The surface covered by this binder consisted mostly of loops, in which exposed phenylalanines lay among small polar residues and several aspartates. It belonged to an FHA domain-containing protein from Prevotellaceae. All structures and binding outcomes described here were computed, and none was measured in an assay.

The target sequence was: MKRVRCPKCDYYLTFDETKYTDGQSLVFQCPACNKQFGIKLGVSKLKDKQQDDTPDEQAATNYGELVVIENVFHYKQVIPLQLGINVIGRYQKGNDINCPIETTDPSVDMTHCRIQVSKDKRGGLKYELSDGPSFTGTFVHNEILGDRERRIIYDGTLFTIGATSLILRTPHAEEE

The starting minibinder, 68 residues long, was: QIERYRMNLSEKELDARARRIFKTMKKKYGGADKFTLDDIDATVEKFAGQFDVADDINEKVKRLKRQQ

A model of the two together, with the target as the first chain:
Amino acid sequence: MKRVRCPKCDYYLTFDETKYTDGQSLVFQCPACNKQFGIKLGVSKLKDKQQDDTPDEQAATNYGELVVIENVFHYKQVIPLQLGINVIGRYQKGNDINCPIETTDPSVDMTHCRIQVSKDKRGGLKYELSDGPSFTGTFVHNEILGDRERRIIYDGTLFTIGATSLILRTPHAEEE
Amino acid sequence: QIERYRMNLSEKELDARARRIFKTMKKKYGGADKFTLDDIDATVEKFAGQFDVADDINEKVKRLKRQQ
Repeated sequence: MKRVRCPKCDYYLTFDETKYTDGQSLVFQCPACNKQFGIKLGVSKLKDKQQDDTPDEQAATNYGELVVIENVFHYKQVIPLQLGINVIGRYQKGNDINCPIETTDPSVDMTHCRIQVSKDKRGGLKYELSDGPSFTGTFVHNEILGDRERRIIYDGTLFTIGATSLILRTPHAEEE
Repeated sequence: QIERYRMNLSEKELDARARRIFKTMKKKYGGADKFTLDDIDATVEKFAGQFDVADDINEKVKRLKRQQ
């Protein structure tokens, strides 16, 4: 188990580092102040000799996150993305998906949509959104995704599942 | 009843949601002739019953079934 410190309020979070590979980027949301921050796993060993002391640059090595917009069914949530397939849906006990939304909204399916995160030719990240399938569809800018459509989405893209909207936030701008 | 949650959806978005629900019901039941208007009521109530658009979506799905 490892601890990470929230850069805003100094709250310590713990996580199981053995489930991840050295160099993998992780994004957390502080439960105390809701600050979203990232780390690069194994970075402290590799970074003992680095020129840069700020933890903010660790966020640039994560795989991005989903910001779940607050509504009457839930508070704001930030869910980290992983390399590969990210299944997004309503949390339920026994529903083992990697992007669960804590919500009481029945219009969000348990496996509503998916985002595939892959590396592009330039070393950056590509994000492909697709419907799960879902009962009510997955919408990007008020347009429903086709049954087999894989829509490339970008930093700041808003998409909607049921009555819940999400925003993709990428590890921004300096990606290689 | 009158305190349903508001969704600010355009007519185009309502049509798209209704068409998706209808399509999903056709797949689930094995055809439009394999589910009833009562099945539509139950489905729309499950997914949209708490929202102000529920009646609009319900009527649009029923219209799609009738057009088959």

The binder's first helix ran along the target from F135 to D147, its second helix also met F135 and T136, and its loops reached V72, F73 and A163. Each variant was made from the best design so far, the incumbent, and compared with it.

The mutation A16->R replaced a first-helix alanine that rested against the target's F139. Grafting it onto the starting design greatly loosened the predicted grip. No reliable bound structure emerged, but a long, charged side chain probably fitted poorly where a methyl group had met an aromatic ring.

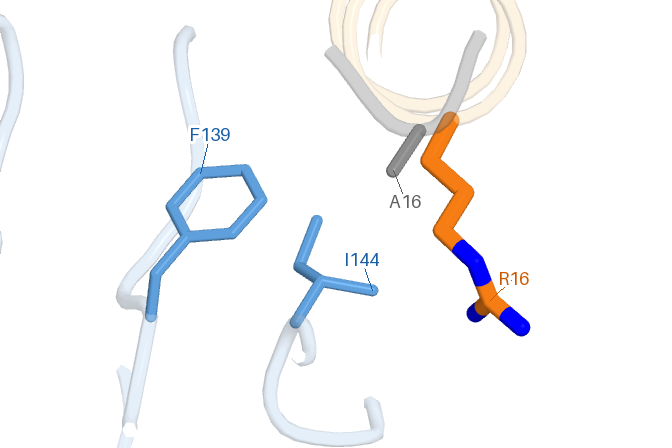
A16->R is shown near the target's F139 and I144, with the old side chain gray, the new one orange and target residues blue. Dashes in these pictures mark polar contacts in a single prediction; the description keeps to bonds found in a majority of the models.

T24->S removed a methyl group from a first-helix threonine that touched the target's F135. It helped predicted binding greatly, and the variant became the incumbent. Serine still lay against F135 and also formed a hydrogen bond to its backbone, suggesting that the smaller side chain could position its hydroxyl better.

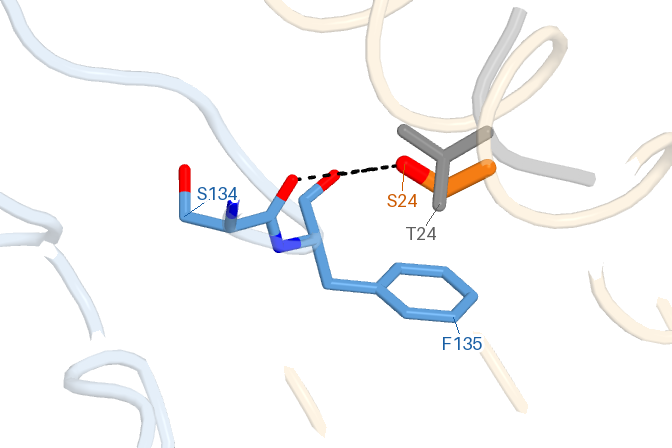
T24->S is shown beside the target's S134 and F135.

R17->V and K23->Y were made together in the first helix. The arginine had lain on the target's F139 and hydrogen-bonded to the backbone of G162, while the lysine had formed a salt bridge with D147. This variant was predicted to bind far less tightly than the incumbent. The binder shifted, with V17 meeting the target's I167 and Y23 finding no steady partner. Its A16 also left the target's F139, and its R20 left T136 and G137. Lost polar anchoring was a likely cause, though neither mutation could be blamed alone.

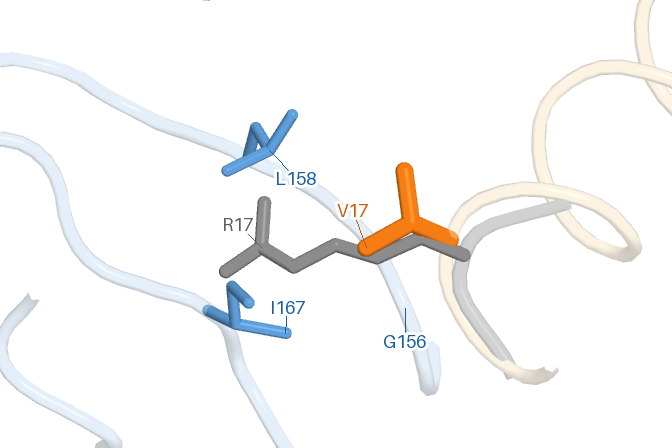
R17->V is shown near the target's G156, L158 and I167, with the old binder laid onto the new pose.

R20->Y altered a first-helix arginine that formed salt bridges with the target's D131 and D147, hydrogen-bonded to the S134 backbone and lay across T136, G137 and I144. Introducing it greatly weakened the modelled hold. Tyrosine kept that packing, added F135 and hydrogen-bonded to D131, but the salt bridges and backbone bond were gone. Packing apparently could not replace a positive charge between the aspartates.

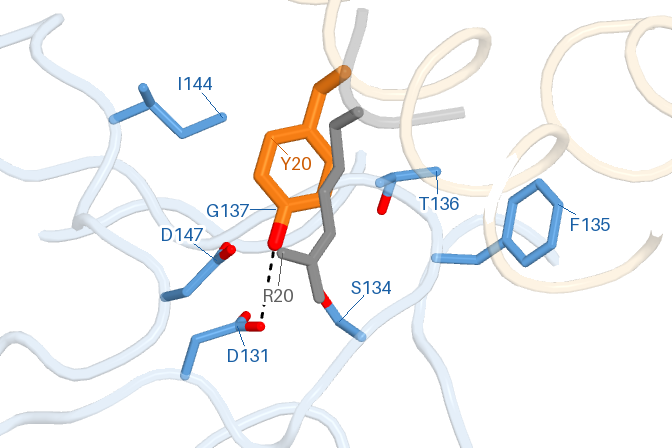
R20->Y is shown among target residues including D131, F135, I144 and D147.

The next variant combined E13->H, at a first-helix glutamate touching the target's N142, with S24->W, at the serine bonded to the target's F135. The pair badly hurt predicted binding. The binder could not be placed with confidence. Crowding by the large indole was plausible, although this variant did not separate the mutations.

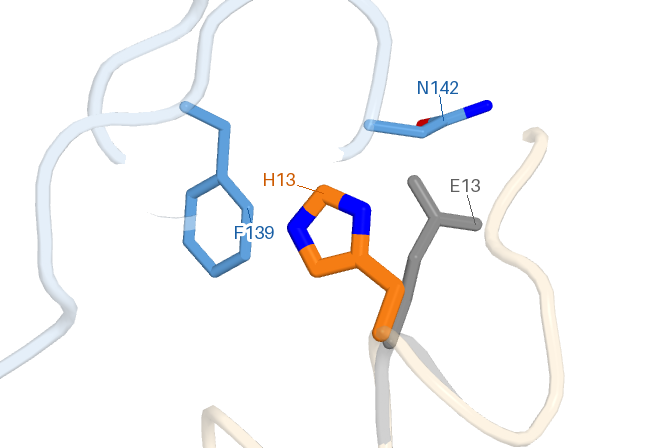
E13->H is shown near the target's F139 and N142.

K12->N changed a first-helix lysine that had no lasting contact with the target. The variant was expected to bind about as tightly as the incumbent and was not retained. Asparagine likewise found no partner, as suited a position outside the interface.

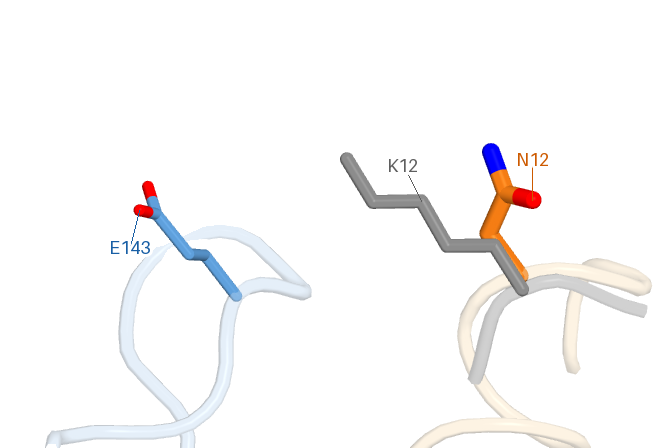
K12->N is shown with the target's E143.

K23->Y was then paired with M25->H, replacing the lysine bridged to the target's D147 and a first-helix methionine that, in the incumbent, leaned on the target's F135. Adding both sharply loosened the computed grip. With no dependable pose, the cause could only be inferred: the loss of a charge pair, a more polar neighbour for F135, or both.

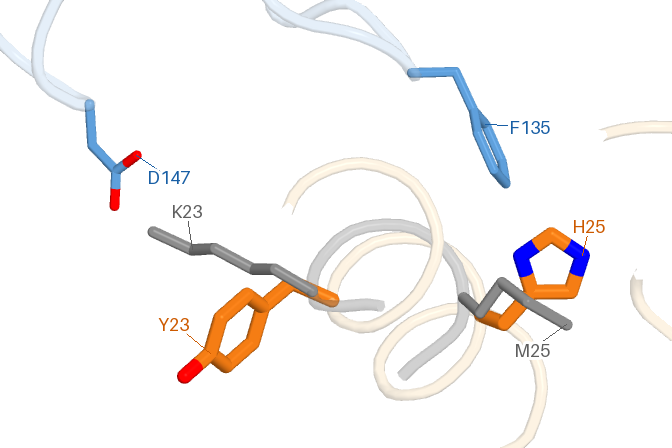
M25->H and K23->Y are shown near the target's F135 and D147, with the variant laid onto the earlier design's pose.

M25->F changed only that methionine beside the target's F135. It too did great harm to predicted binding, and the bound arrangement was uncertain. Since phenylalanine preserved the hydrophobic character, the difficulty may have been shape, with a rigid ring failing to fit where a flexible chain had.

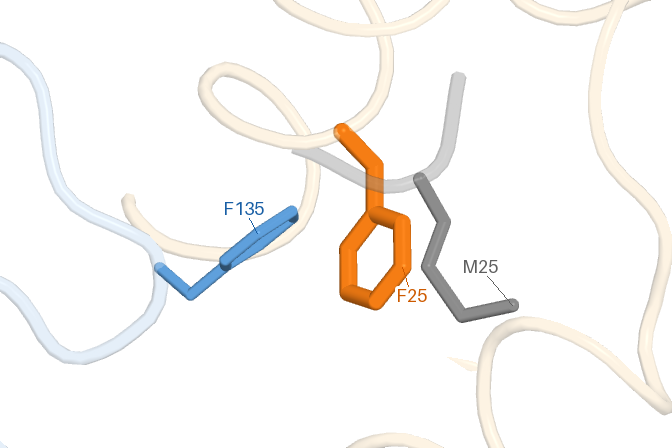
M25->F is shown beside the target's F135.

F51->G removed a ring from a binder loop, where it had nestled against the target's F73 and A163. The variant was predicted to bind less tightly than the incumbent. Glycine made no steady contact and the binder moved, parting its I21 from the target's T136 and its Q50 from F73. The ring probably helped to seat the binder, and glycine may also have slackened the loop.

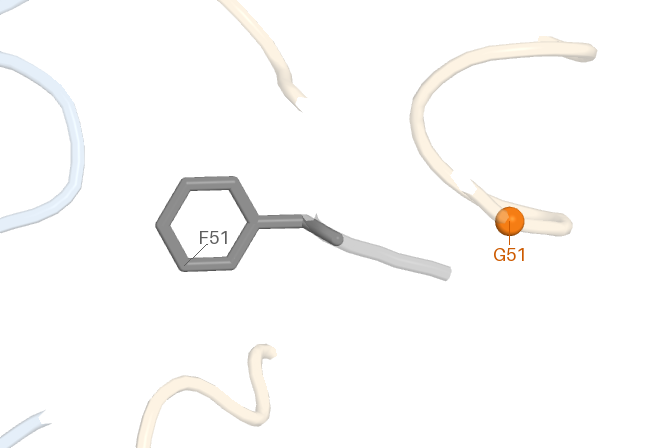
F51->G is shown with the old binder laid onto the new pose and no target residue close enough to draw.

E13->K reversed the charge beside the target's N142, while R20->L replaced the arginine that bridged its D131 and D147. Grafting these onto the incumbent greatly weakened the predicted hold. No trustworthy complex resulted. Leucine would have left the aspartates without their shared positive partner, though K13 may also have contributed.

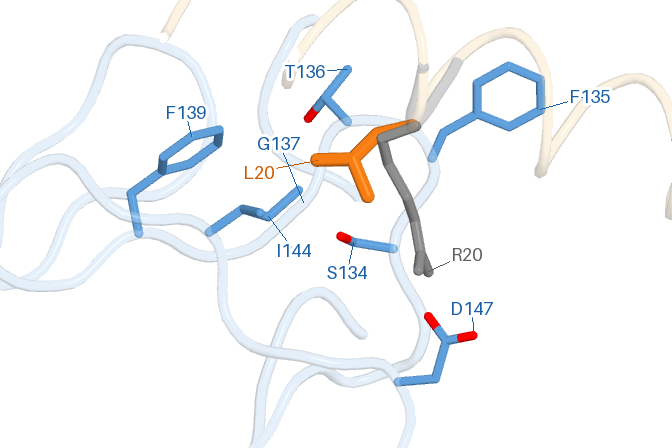
R20->L is shown near target residues including T136, I144 and D147, with the variant laid onto the earlier design's pose.

R20->K exchanged the same arginine, with its bonds to the target's D131, D147 and S134 backbone, for a shorter cation. It helped predicted binding and was carried forward alongside T24->S. Lysine kept the salt bridges and the packing against T136, G137 and I144, although the backbone bond disappeared and the binder's Q50 left the target's F73. Charge thus seemed to be the essential feature, but the contacts did not explain why lysine outdid arginine.

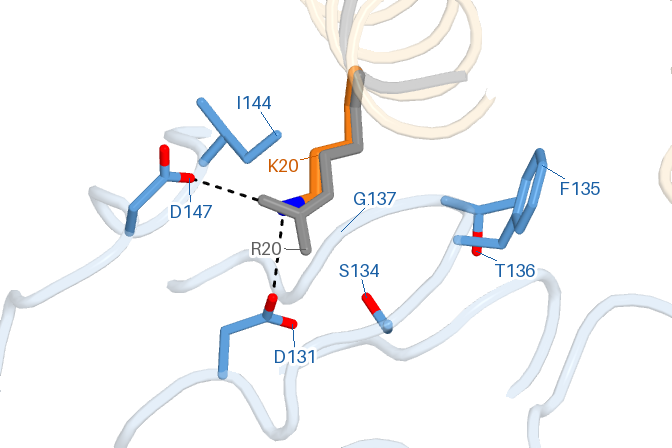
R20->K is shown among target residues including D131, S134 and D147.

E13->Y put an aromatic ring in place of the glutamate next to the target's N142. In the prediction, this variant bound less tightly than the new incumbent. Tyrosine touched both F139 and N142, the binder's K20 gained F135 and a hydrogen bond to the S134 backbone, and its K46 reached P106. However, the binder's Y5 lost V72 and F73, and its M7 lost A163. The release of this loop probably outweighed the gains.

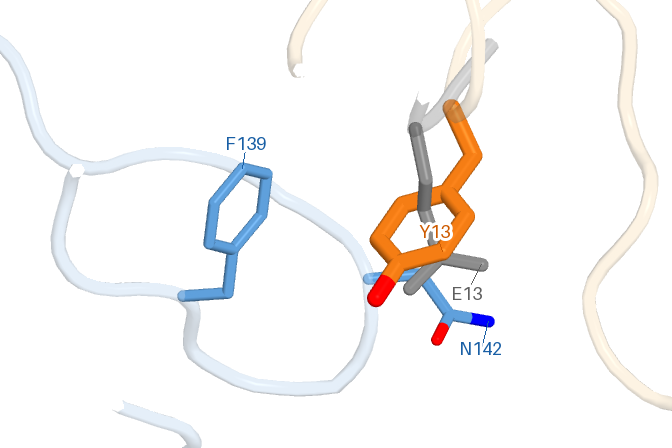
E13->Y is shown near the target's F139 and N142.

S24->F replaced the serine that touched the target's F135 and bonded to its backbone. Introducing it greatly loosened the modelled grip. Phenylalanine still met F135 but had no hydroxyl to offer. The binder's F51 gained the target's S107, whereas its I21 and F47 lost T136 and its M25 lost F135. Bulk here seemed to prop neighbouring side chains off the target loop, consistent with the earlier tryptophan variant.

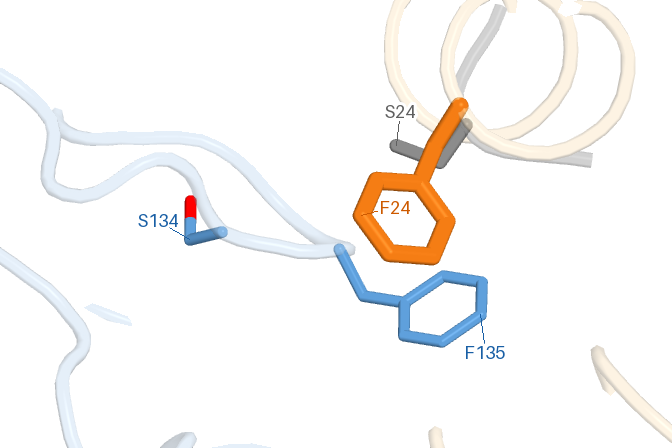
S24->F is shown beside the target's S134 and F135.

F47->Y and A48->Y came together in the second helix, where the phenylalanine had lain on the target's F135 and T136 and the alanine had made no regular contact. The pair improved predicted binding, and both joined the incumbent. Y47 kept the packing and hydrogen-bonded to the target's D109, while Y48 reached T136. In the first helix, K28 gained F135, M25 lost it, I21 left T136 and S24 gave up its bond to the F135 backbone. The new hydrogen bond or the added packing could have supplied the benefit, and neither tyrosine was tested alone.

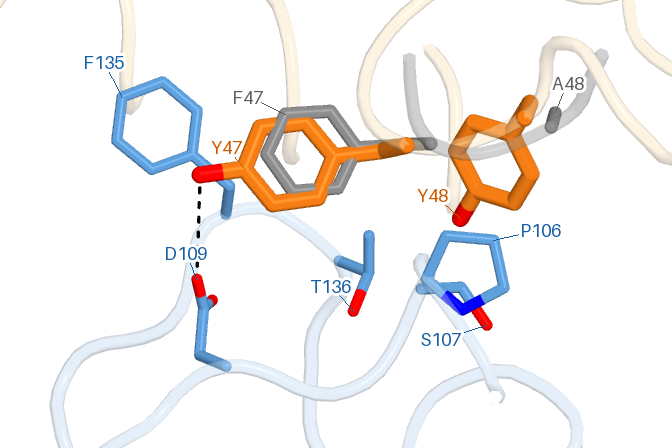
F47->Y and A48->Y are shown near the target's P106, S107, D109, F135 and T136.

E13->H, now on its own, replaced the glutamate that rested against the target's N142. The variant was computed to bind about as tightly as the incumbent, which stayed in place. Histidine kept the contact and hydrogen-bonded to the N142 backbone, while the binder's A16 lost touch with the target's I144, perhaps an even trade. This tolerance pointed to S24->W as the likelier cause of the earlier paired loss, although the surrounding design had since changed.

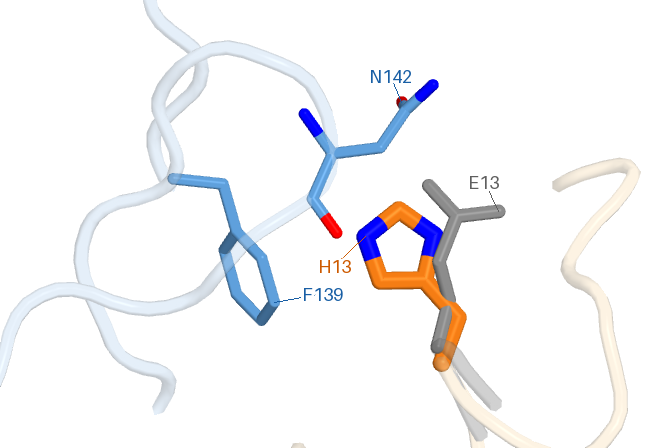
E13->H is shown with the target's F139 and N142.

The best design overall carried R20->K, T24->S, F47->Y and A48->Y. It had a confidently modelled interface and was predicted to bind far better than the start.

Its sequence was: QIERYRMNLSEKELDARARKIFKSMKKKYGGADKFTLDDIDATVEKYYGQFDVADDINEKVKRLKRQQ

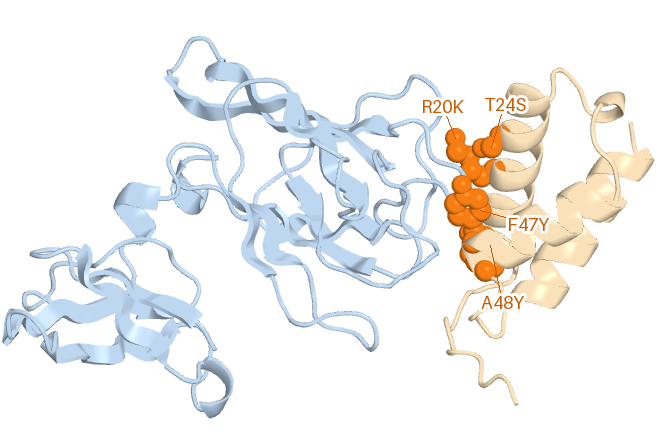
The final complex is shown with the target pale blue, the binder pale orange and the side chains that differ from the start as orange spheres.

The predictions favored a binder that surrounded the target's F135 and T136 and supplied partners for the nearby aspartates. Binder position 20 called for a positive charge between D131 and D147, with lysine preferred. Position 24 suited a small hydroxyl side chain, and its serine ended up bonded to the target's S134 backbone. Tyrosines at 47 and 48 were favored as a pair, as was hydrophobic cover of the target's V72, F73 and A163 by the binder's Y5, M7 and F51. The binder's R17 and K23 appeared worth keeping, though they were changed only in combinations. Position 12 tolerated asparagine, and position 13 tolerated histidine but not tyrosine. The changes to avoid were arginine at 16, a neutral residue at 20, rings at 24 or 25, and removal of the ring at 51.